Biochemist: The target is a 4'-phosphopantetheinyl transferase superfamily protein from an unclassified Streptomyces.

Its sequence is: MVVPGAEAVGVDIENGVITPRAAGFVLAERERRTLLGPPGGYTARDLFAAKEAAFKALSSMGRLGDFTFWRIGLRRFGDGLLASYRGEPVPVWVRSEADLSFAVAIRR

The starting minibinder is: RLLRFSARQMREYQRVYRKILEFMDRLGSGSLDLDEVAAAVREIKRDMRRLLGDNFRRDFDEFLDDVKRYVDRSIEDEERKEEIHDVLDALEDA

Co-folded model of the target and the binder:
């Protein structure tokens, strides 16, 4: 039996505040409605970090098709998130501590 | 053709992303006049050209399209919307 391994890892650390206005550009309406705050549980900084981590993972494999990181879509996946870029899924996990968000994206 | 960035290029890329976030925050708050909007977008255009080379055009056009959508949903004053659209259209490869 073959166990698949990770082909790429992306990490991102973010501090500070992502304003609601900037979040309005970076996050699609569905992402804001379903993932932000209660009941979503994530901050905008968390979701920005998640998209950046996914972007880095895809870039390291030469799989990135454009510059527009905000078009990477996020949805719930298990106890984390699944990033989607041009049909390619990338699992992402995010933790918040104090003023920092830490995201790790792992491409299969 | 797919993009692949070195660690240095990725840091520069993230710097441009932060400029975009700051621009969108200021645009959405109404704190920029039209000349400031044009100047900010030109700066982002130059940054994207520097990072992406000859391939920057598609990404820049997509950025402008997304900014226009943001303006349409986020700014209520119809005259202000049209003024911003006119600025963005002028900066699109006219």

Where do they meet?

Structural biologist: At a patch of target helices, loops and a little strand, where aromatic side chains lie among charged ones. Every structure and binding change here comes from computational scoring of predicted interfaces, not from measurement.

Biochemist: Call the best design so far the template, with each mutant made from it. What does Ile20 to Val do in the binder's first helix?

Structural biologist: Ile20 rests against target Phe25 and Trp70. Predicted affinity holds level, so the template stays. Valine keeps Phe25 and trades Trp70 for target Phe67, perhaps an even exchange of hydrophobic contacts.

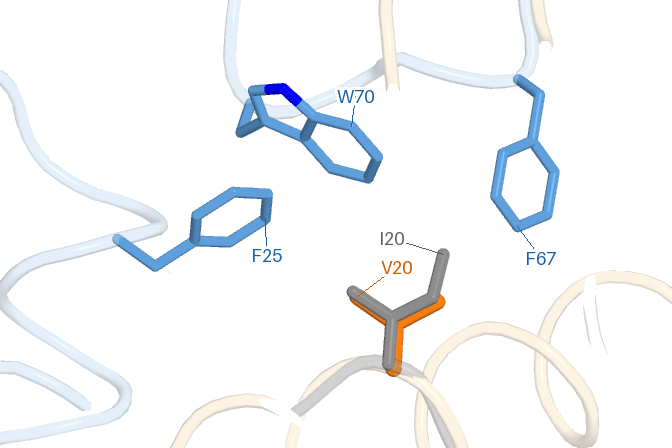
Ile20 to Val, with the old side chain gray, the new one orange, and target Phe25, Phe67 and Trp70 blue. Dashes in these pictures mark polar contacts in a single prediction; some don't hold up in repeat predictions, and the text doesn't count them.

Biochemist: And Asp25 to Arg, in the same helix?

Structural biologist: Asp25 hydrogen-bonds to target Thr19 and forms a salt bridge with target Arg21. Predicted affinity falls steeply, and the mutant has no reliable placement. Reversing the charge probably turns attraction to Arg21 into repulsion.

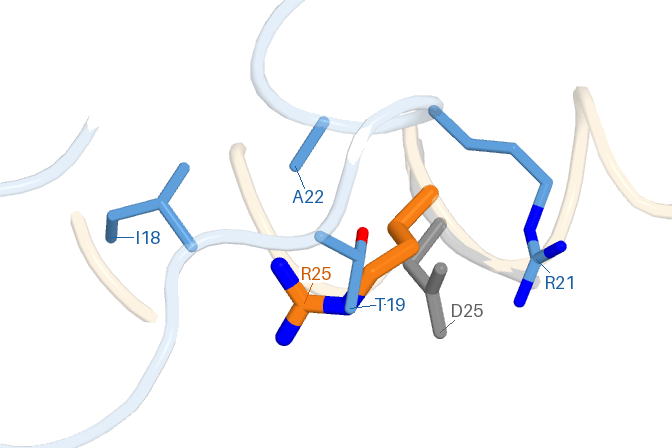
Asp25 to Arg, overlaid on the template's pose near target Thr19 and Arg21.

Biochemist: What about Asp59 to Ser, in the third helix?

Structural biologist: Asp59 touches target Asp66 and Phe67, hydrogen-bonding to the latter's backbone. The mutation is predicted to improve binding and enters the template. Serine keeps that bond, probably while relieving repulsion between the two aspartates.

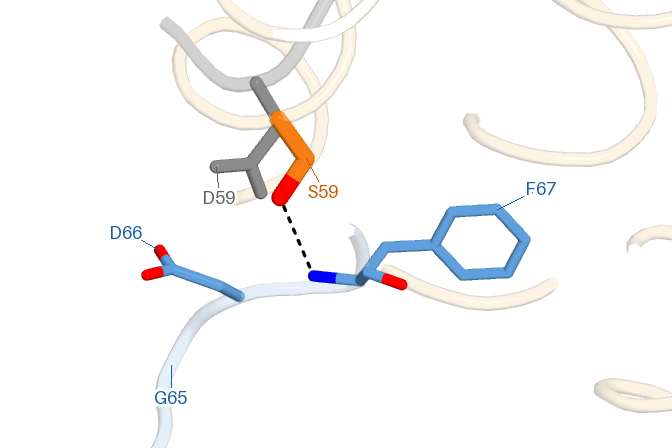
Asp59 to Ser beside target Gly65, Asp66 and Phe67.

Biochemist: Suppose we combine Arg18 to Gly, Glu62 to Gln and Arg73 to Leu?

Structural biologist: In the first helix, Arg18 pairs with target Glu14. In the third, Glu62 forms salt bridges with target Arg71 and Arg86, and Arg73 bonds to the backbone of target Gly24. This is expected to be a far weaker binder, with no trustworthy pose. Lost charge pairs and a helix-loosening glycine could both contribute, but their effects cannot be separated.

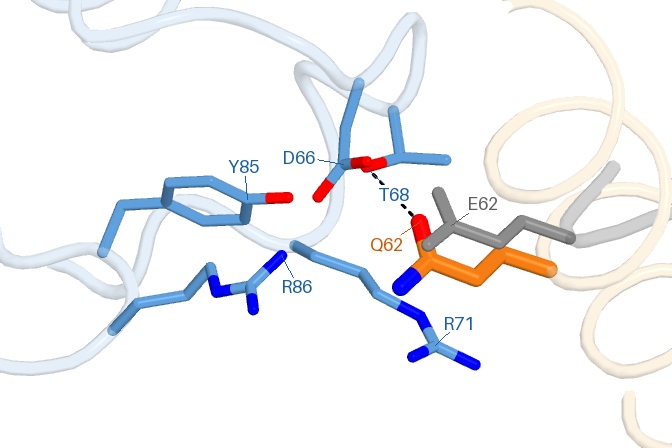
Glu62 to Gln near target Thr68, Arg71 and Arg86.

Biochemist: How does Val67 to Ala fare?

Structural biologist: Val67, in the third helix, only grazes target Phe25. The mutant is inferior by the score. Alanine grazes the same ring, so the contacts offer little explanation.

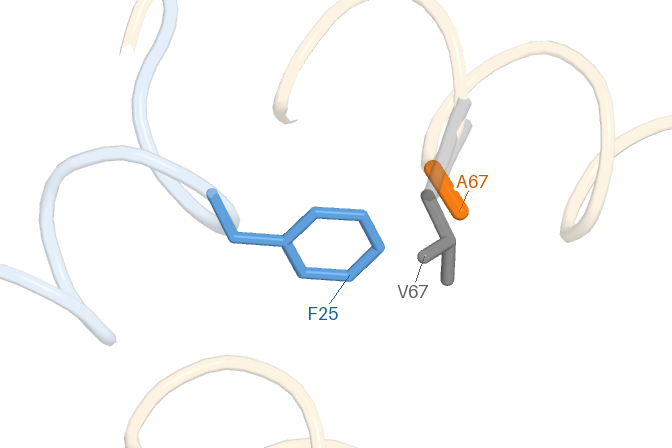
Val67 to Ala beside target Phe25.

Biochemist: Suppose we combine Tyr17 to His, Met24 to Ile and Glu62 to Ile?

Structural biologist: In the first helix, Tyr17 lies against target Glu52, Phe67 and Phe69, and Met24 against target Phe25. Glu62 has its salt bridges but sits near target Asp66. Predicted affinity rises, and all three mutations join the template. His17 hydrogen-bonds to target Glu52 amid the aromatic rings, Ile24 keeps target Phe25, and Ile62 meets target Thr68. The new bond or reduced repulsion may help, though no single mutation can take the credit.

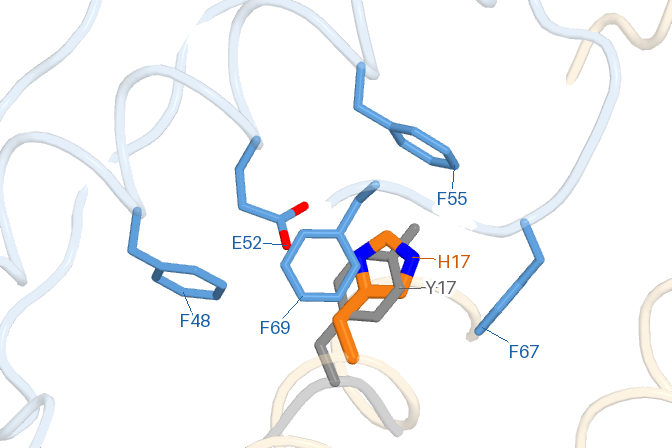
Tyr17 to His among target Glu52, Phe55, Phe67 and Phe69.

Biochemist: What happens with Gln14 to Lys, in the first helix?

Structural biologist: Gln14 hydrogen-bonds to target Asp12 and Lys56. Predicted binding is about the same, so glutamine stays. Lysine makes salt bridges with target Asp12 and Glu14, a gain possibly cancelled by the positive Lys56 nearby.

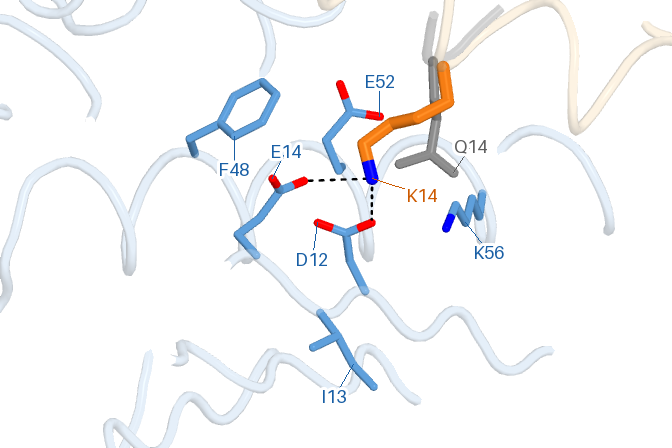
Gln14 to Lys near target Asp12, Glu14 and Lys56.

Biochemist: And Ile24 to Val?

Structural biologist: Ile24 leans on target Phe25. The two designs are comparable by the score, and isoleucine remains. Valine reaches target Ala22 as well as Phe25, so a smaller branched side chain seems sufficient.

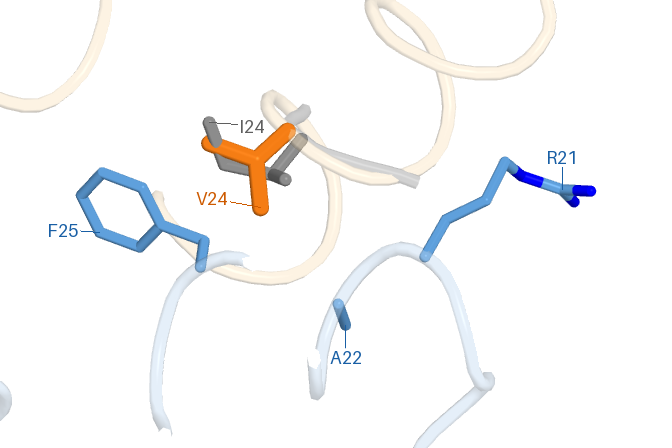
Ile24 to Val beside target Ala22 and Phe25.

Biochemist: What does His17 to Ser do?

Structural biologist: His17 bonds to target Glu52 and touches target Phe55, Phe67 and Phe69. Predicted affinity hardly moves, leaving histidine in place. Serine retains the bond but only Phe69 among those rings. Binder Tyr13 also gains a bond to target Glu52, which may compensate.

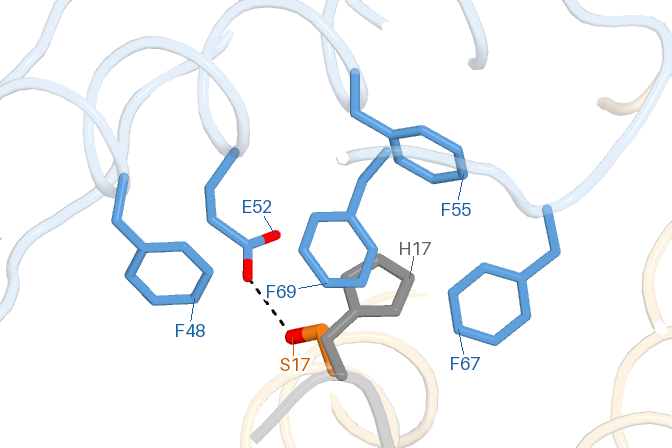
His17 to Ser among target Glu52, Phe55, Phe67 and Phe69.

Biochemist: How about Leu3 to Gln, Phe63 to Arg and Arg69 to Tyr together?

Structural biologist: Leu3, in the opening loop, bonds backbone to backbone with target Leu64. In the third helix, Phe63 contacts target Phe25 and Trp70, while Arg69 lies near target Arg71. The combination is predicted to impair binding severely. The pose shifts: Gln3 merely brushes the target, Tyr69 has no steady partner, and Arg63 meets target Phe67 and Trp70 but leaves Phe25. Putting charge into that aromatic patch is one plausible cause.

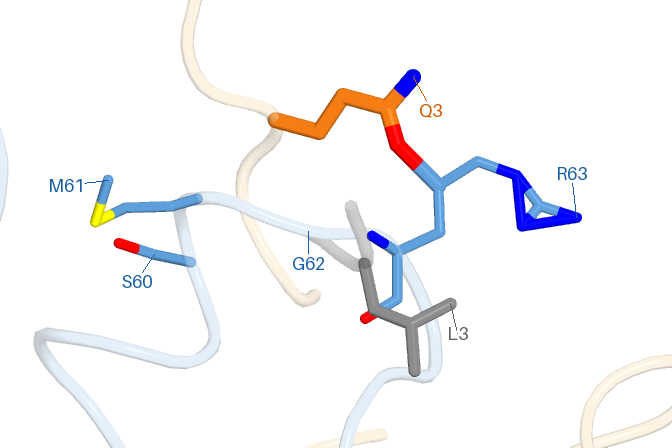
Leu3 to Gln near target Ser60, Met61 and Gly62, with the template overlaid on the mutant's pose.

Biochemist: And Leu2 to Asn, Leu21 to Asp and Phe63 to Ile?

Structural biologist: Leu2, in the loop, touches target Gly62 and Arg63. Leu21, in the first helix, nestles against target Val26 and Phe48, and Phe63 has its two aromatic partners. Predicted affinity falls sharply, and no dependable pose emerges. Burying aspartate among hydrophobic groups is probably costly, though the other mutations may share the blame.

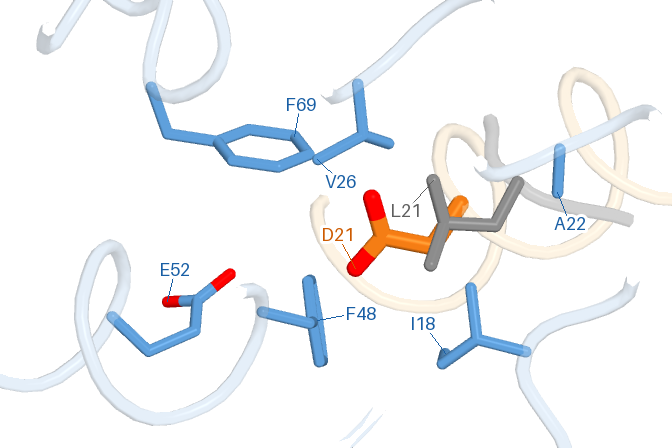
Leu21 to Asp, overlaid on the template's pose near target Val26, Phe48 and Glu52.

Biochemist: What of Arg58 to Glu, in the third helix?

Structural biologist: Arg58 pairs with target Asp66 but lies close to target Arg86. Binding is expected to be similar, so arginine stays. Glutamate pairs with Arg86 instead, suggesting that this mixed surface accepts either charge.

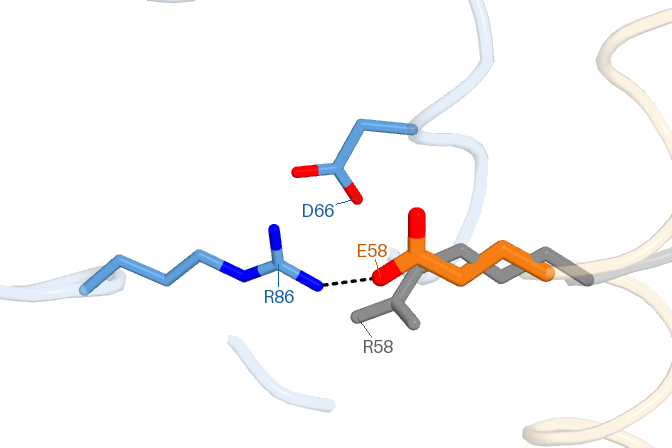
Arg58 to Glu with target Asp66 and Arg86.

Biochemist: Further along that helix, what about Tyr70 to Leu?

Structural biologist: Tyr70 covers target Arg21, Gly24 and Phe25, and hydrogen-bonds to the Arg21 backbone. The mutant is expected to be a weaker binder. Leucine keeps only Phe25, probably because it lacks the ring's reach and the hydroxyl.

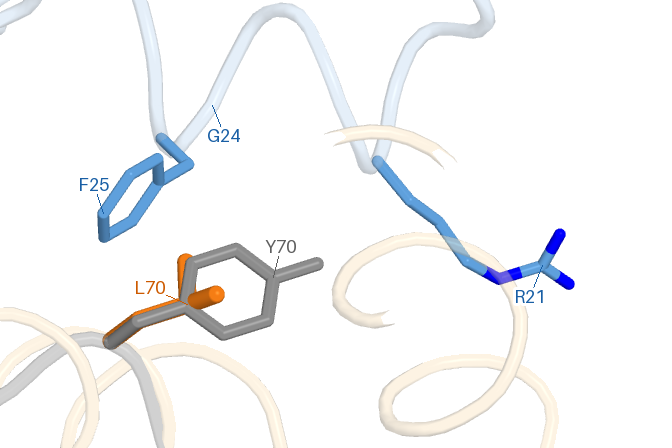
Tyr70 to Leu beside target Arg21, Gly24 and Phe25.

Biochemist: What comes of Leu3 to Val, Ile20 to Phe and Ser29 to Ala?

Structural biologist: Leu3 has its backbone bond to target Leu64. In the first helix, Ile20 now touches target Phe67 and Trp70, and Ser29 touches target Arg21. Together the mutations are predicted to impair binding. Phe20 and Ala29 keep those partners, but Val3 loses the bond. A disturbed loop or crowding by the new ring could be responsible.

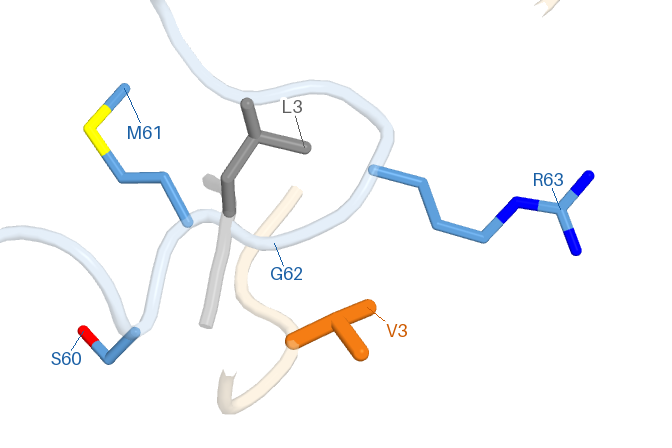
Leu3 to Val near target Ser60, Met61 and Gly62, with the template overlaid on the mutant's pose.

Biochemist: And Tyr13 to Ala, in the first helix?

Structural biologist: Tyr13 sits against target Phe55 and Phe67. This mutant is superior by the score and becomes the template. Alanine keeps only Phe67, while binder Leu3 gains packing against target Leu64. Less bulk may let neighbouring parts settle, although the contacts do not establish that.

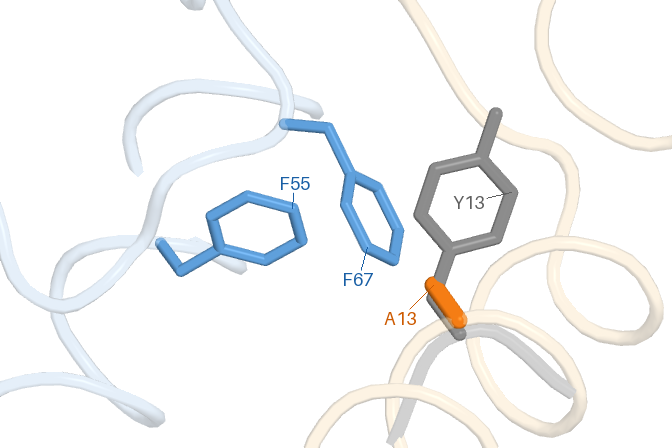
Tyr13 to Ala beside target Phe55 and Phe67.

Biochemist: How does Leu2 to Ile compare?

Structural biologist: Leu2 lies along target Gly62 and Arg63. Predicted affinity is essentially unchanged, and leucine stays. Isoleucine touches only Gly62, so the Arg63 contact seems to matter little.

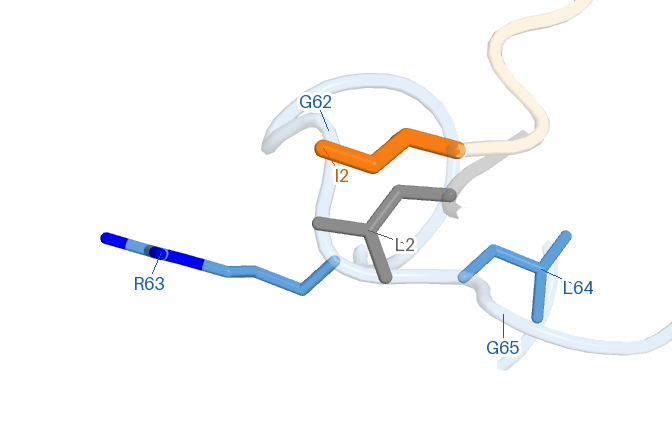
Leu2 to Ile near target Gly62 and Arg63.

Biochemist: What about Leu52 to Thr, in the second helix?

Structural biologist: Leu52 contacts target Phe67. The score barely distinguishes the mutant, so the template stands. Threonine preserves that contact, perhaps through its methyl group, and binder Asn55 gains a bond to the backbone of target Gly65.

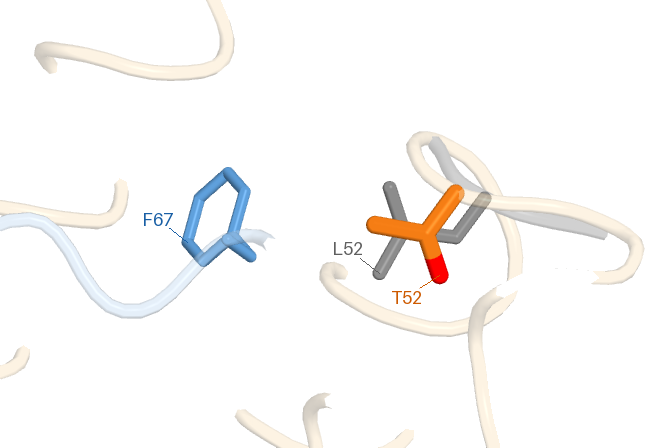
Leu52 to Thr beside target Phe67.

Biochemist: And Gln14 to Met?

Structural biologist: Gln14 now hydrogen-bonds to target Asp12, Glu52 and Lys56. Predicted binding stays level, and glutamine is retained. Methionine lies against target Glu52, Phe55 and Lys56, apparently replacing hydrogen bonds with packing of similar worth.

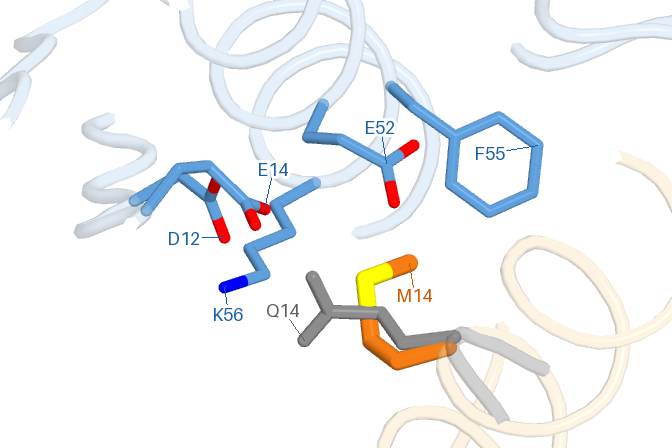
Gln14 to Met among target Asp12, Glu52, Phe55 and Lys56.

Biochemist: Which design is best overall?

Structural biologist: The one carrying Tyr13 to Ala, Tyr17 to His, Met24 to Ile, Asp59 to Ser and Glu62 to Ile. Its interface is confidently modelled, and it is expected to be a far stronger binder than the starting design.

Its sequence is: RLLRFSARQMREAQRVHRKILEFIDRLGSGSLDLDEVAAAVREIKRDMRRLLGDNFRRSFDIFLDDVKRYVDRSIEDEERKEEIHDVLDALEDA

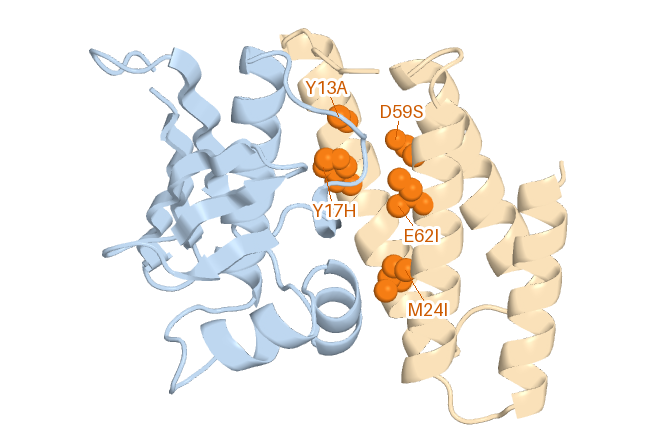
The final complex, with the target pale blue, the binder pale orange and the mutated side chains as orange spheres.

Biochemist: So what does this target want from a binder?

Structural biologist: The predictions favor a hydrophobic face, built from binder Ile20, Leu21, Ile24 and Phe63, over target Phe25, Val26, Phe48 and Trp70. Around it they favor binder Asp25 and Tyr70 at target Arg21, a hydrogen-bonding side chain at binder position 17 for target Glu52, and a small neutral one at 59 for the backbone of target Phe67. Alanine suits binder position 13 better than tyrosine, and isoleucine is accepted at 62, while 14 and 58 tolerate quite different chemistry.

On the binder, they disfavor arginine at 25, aspartate at 59, and trimming Val67 or Tyr70. Charges at 21 or 63 and replacements for Leu3 also look risky, though that evidence comes only from combined mutations.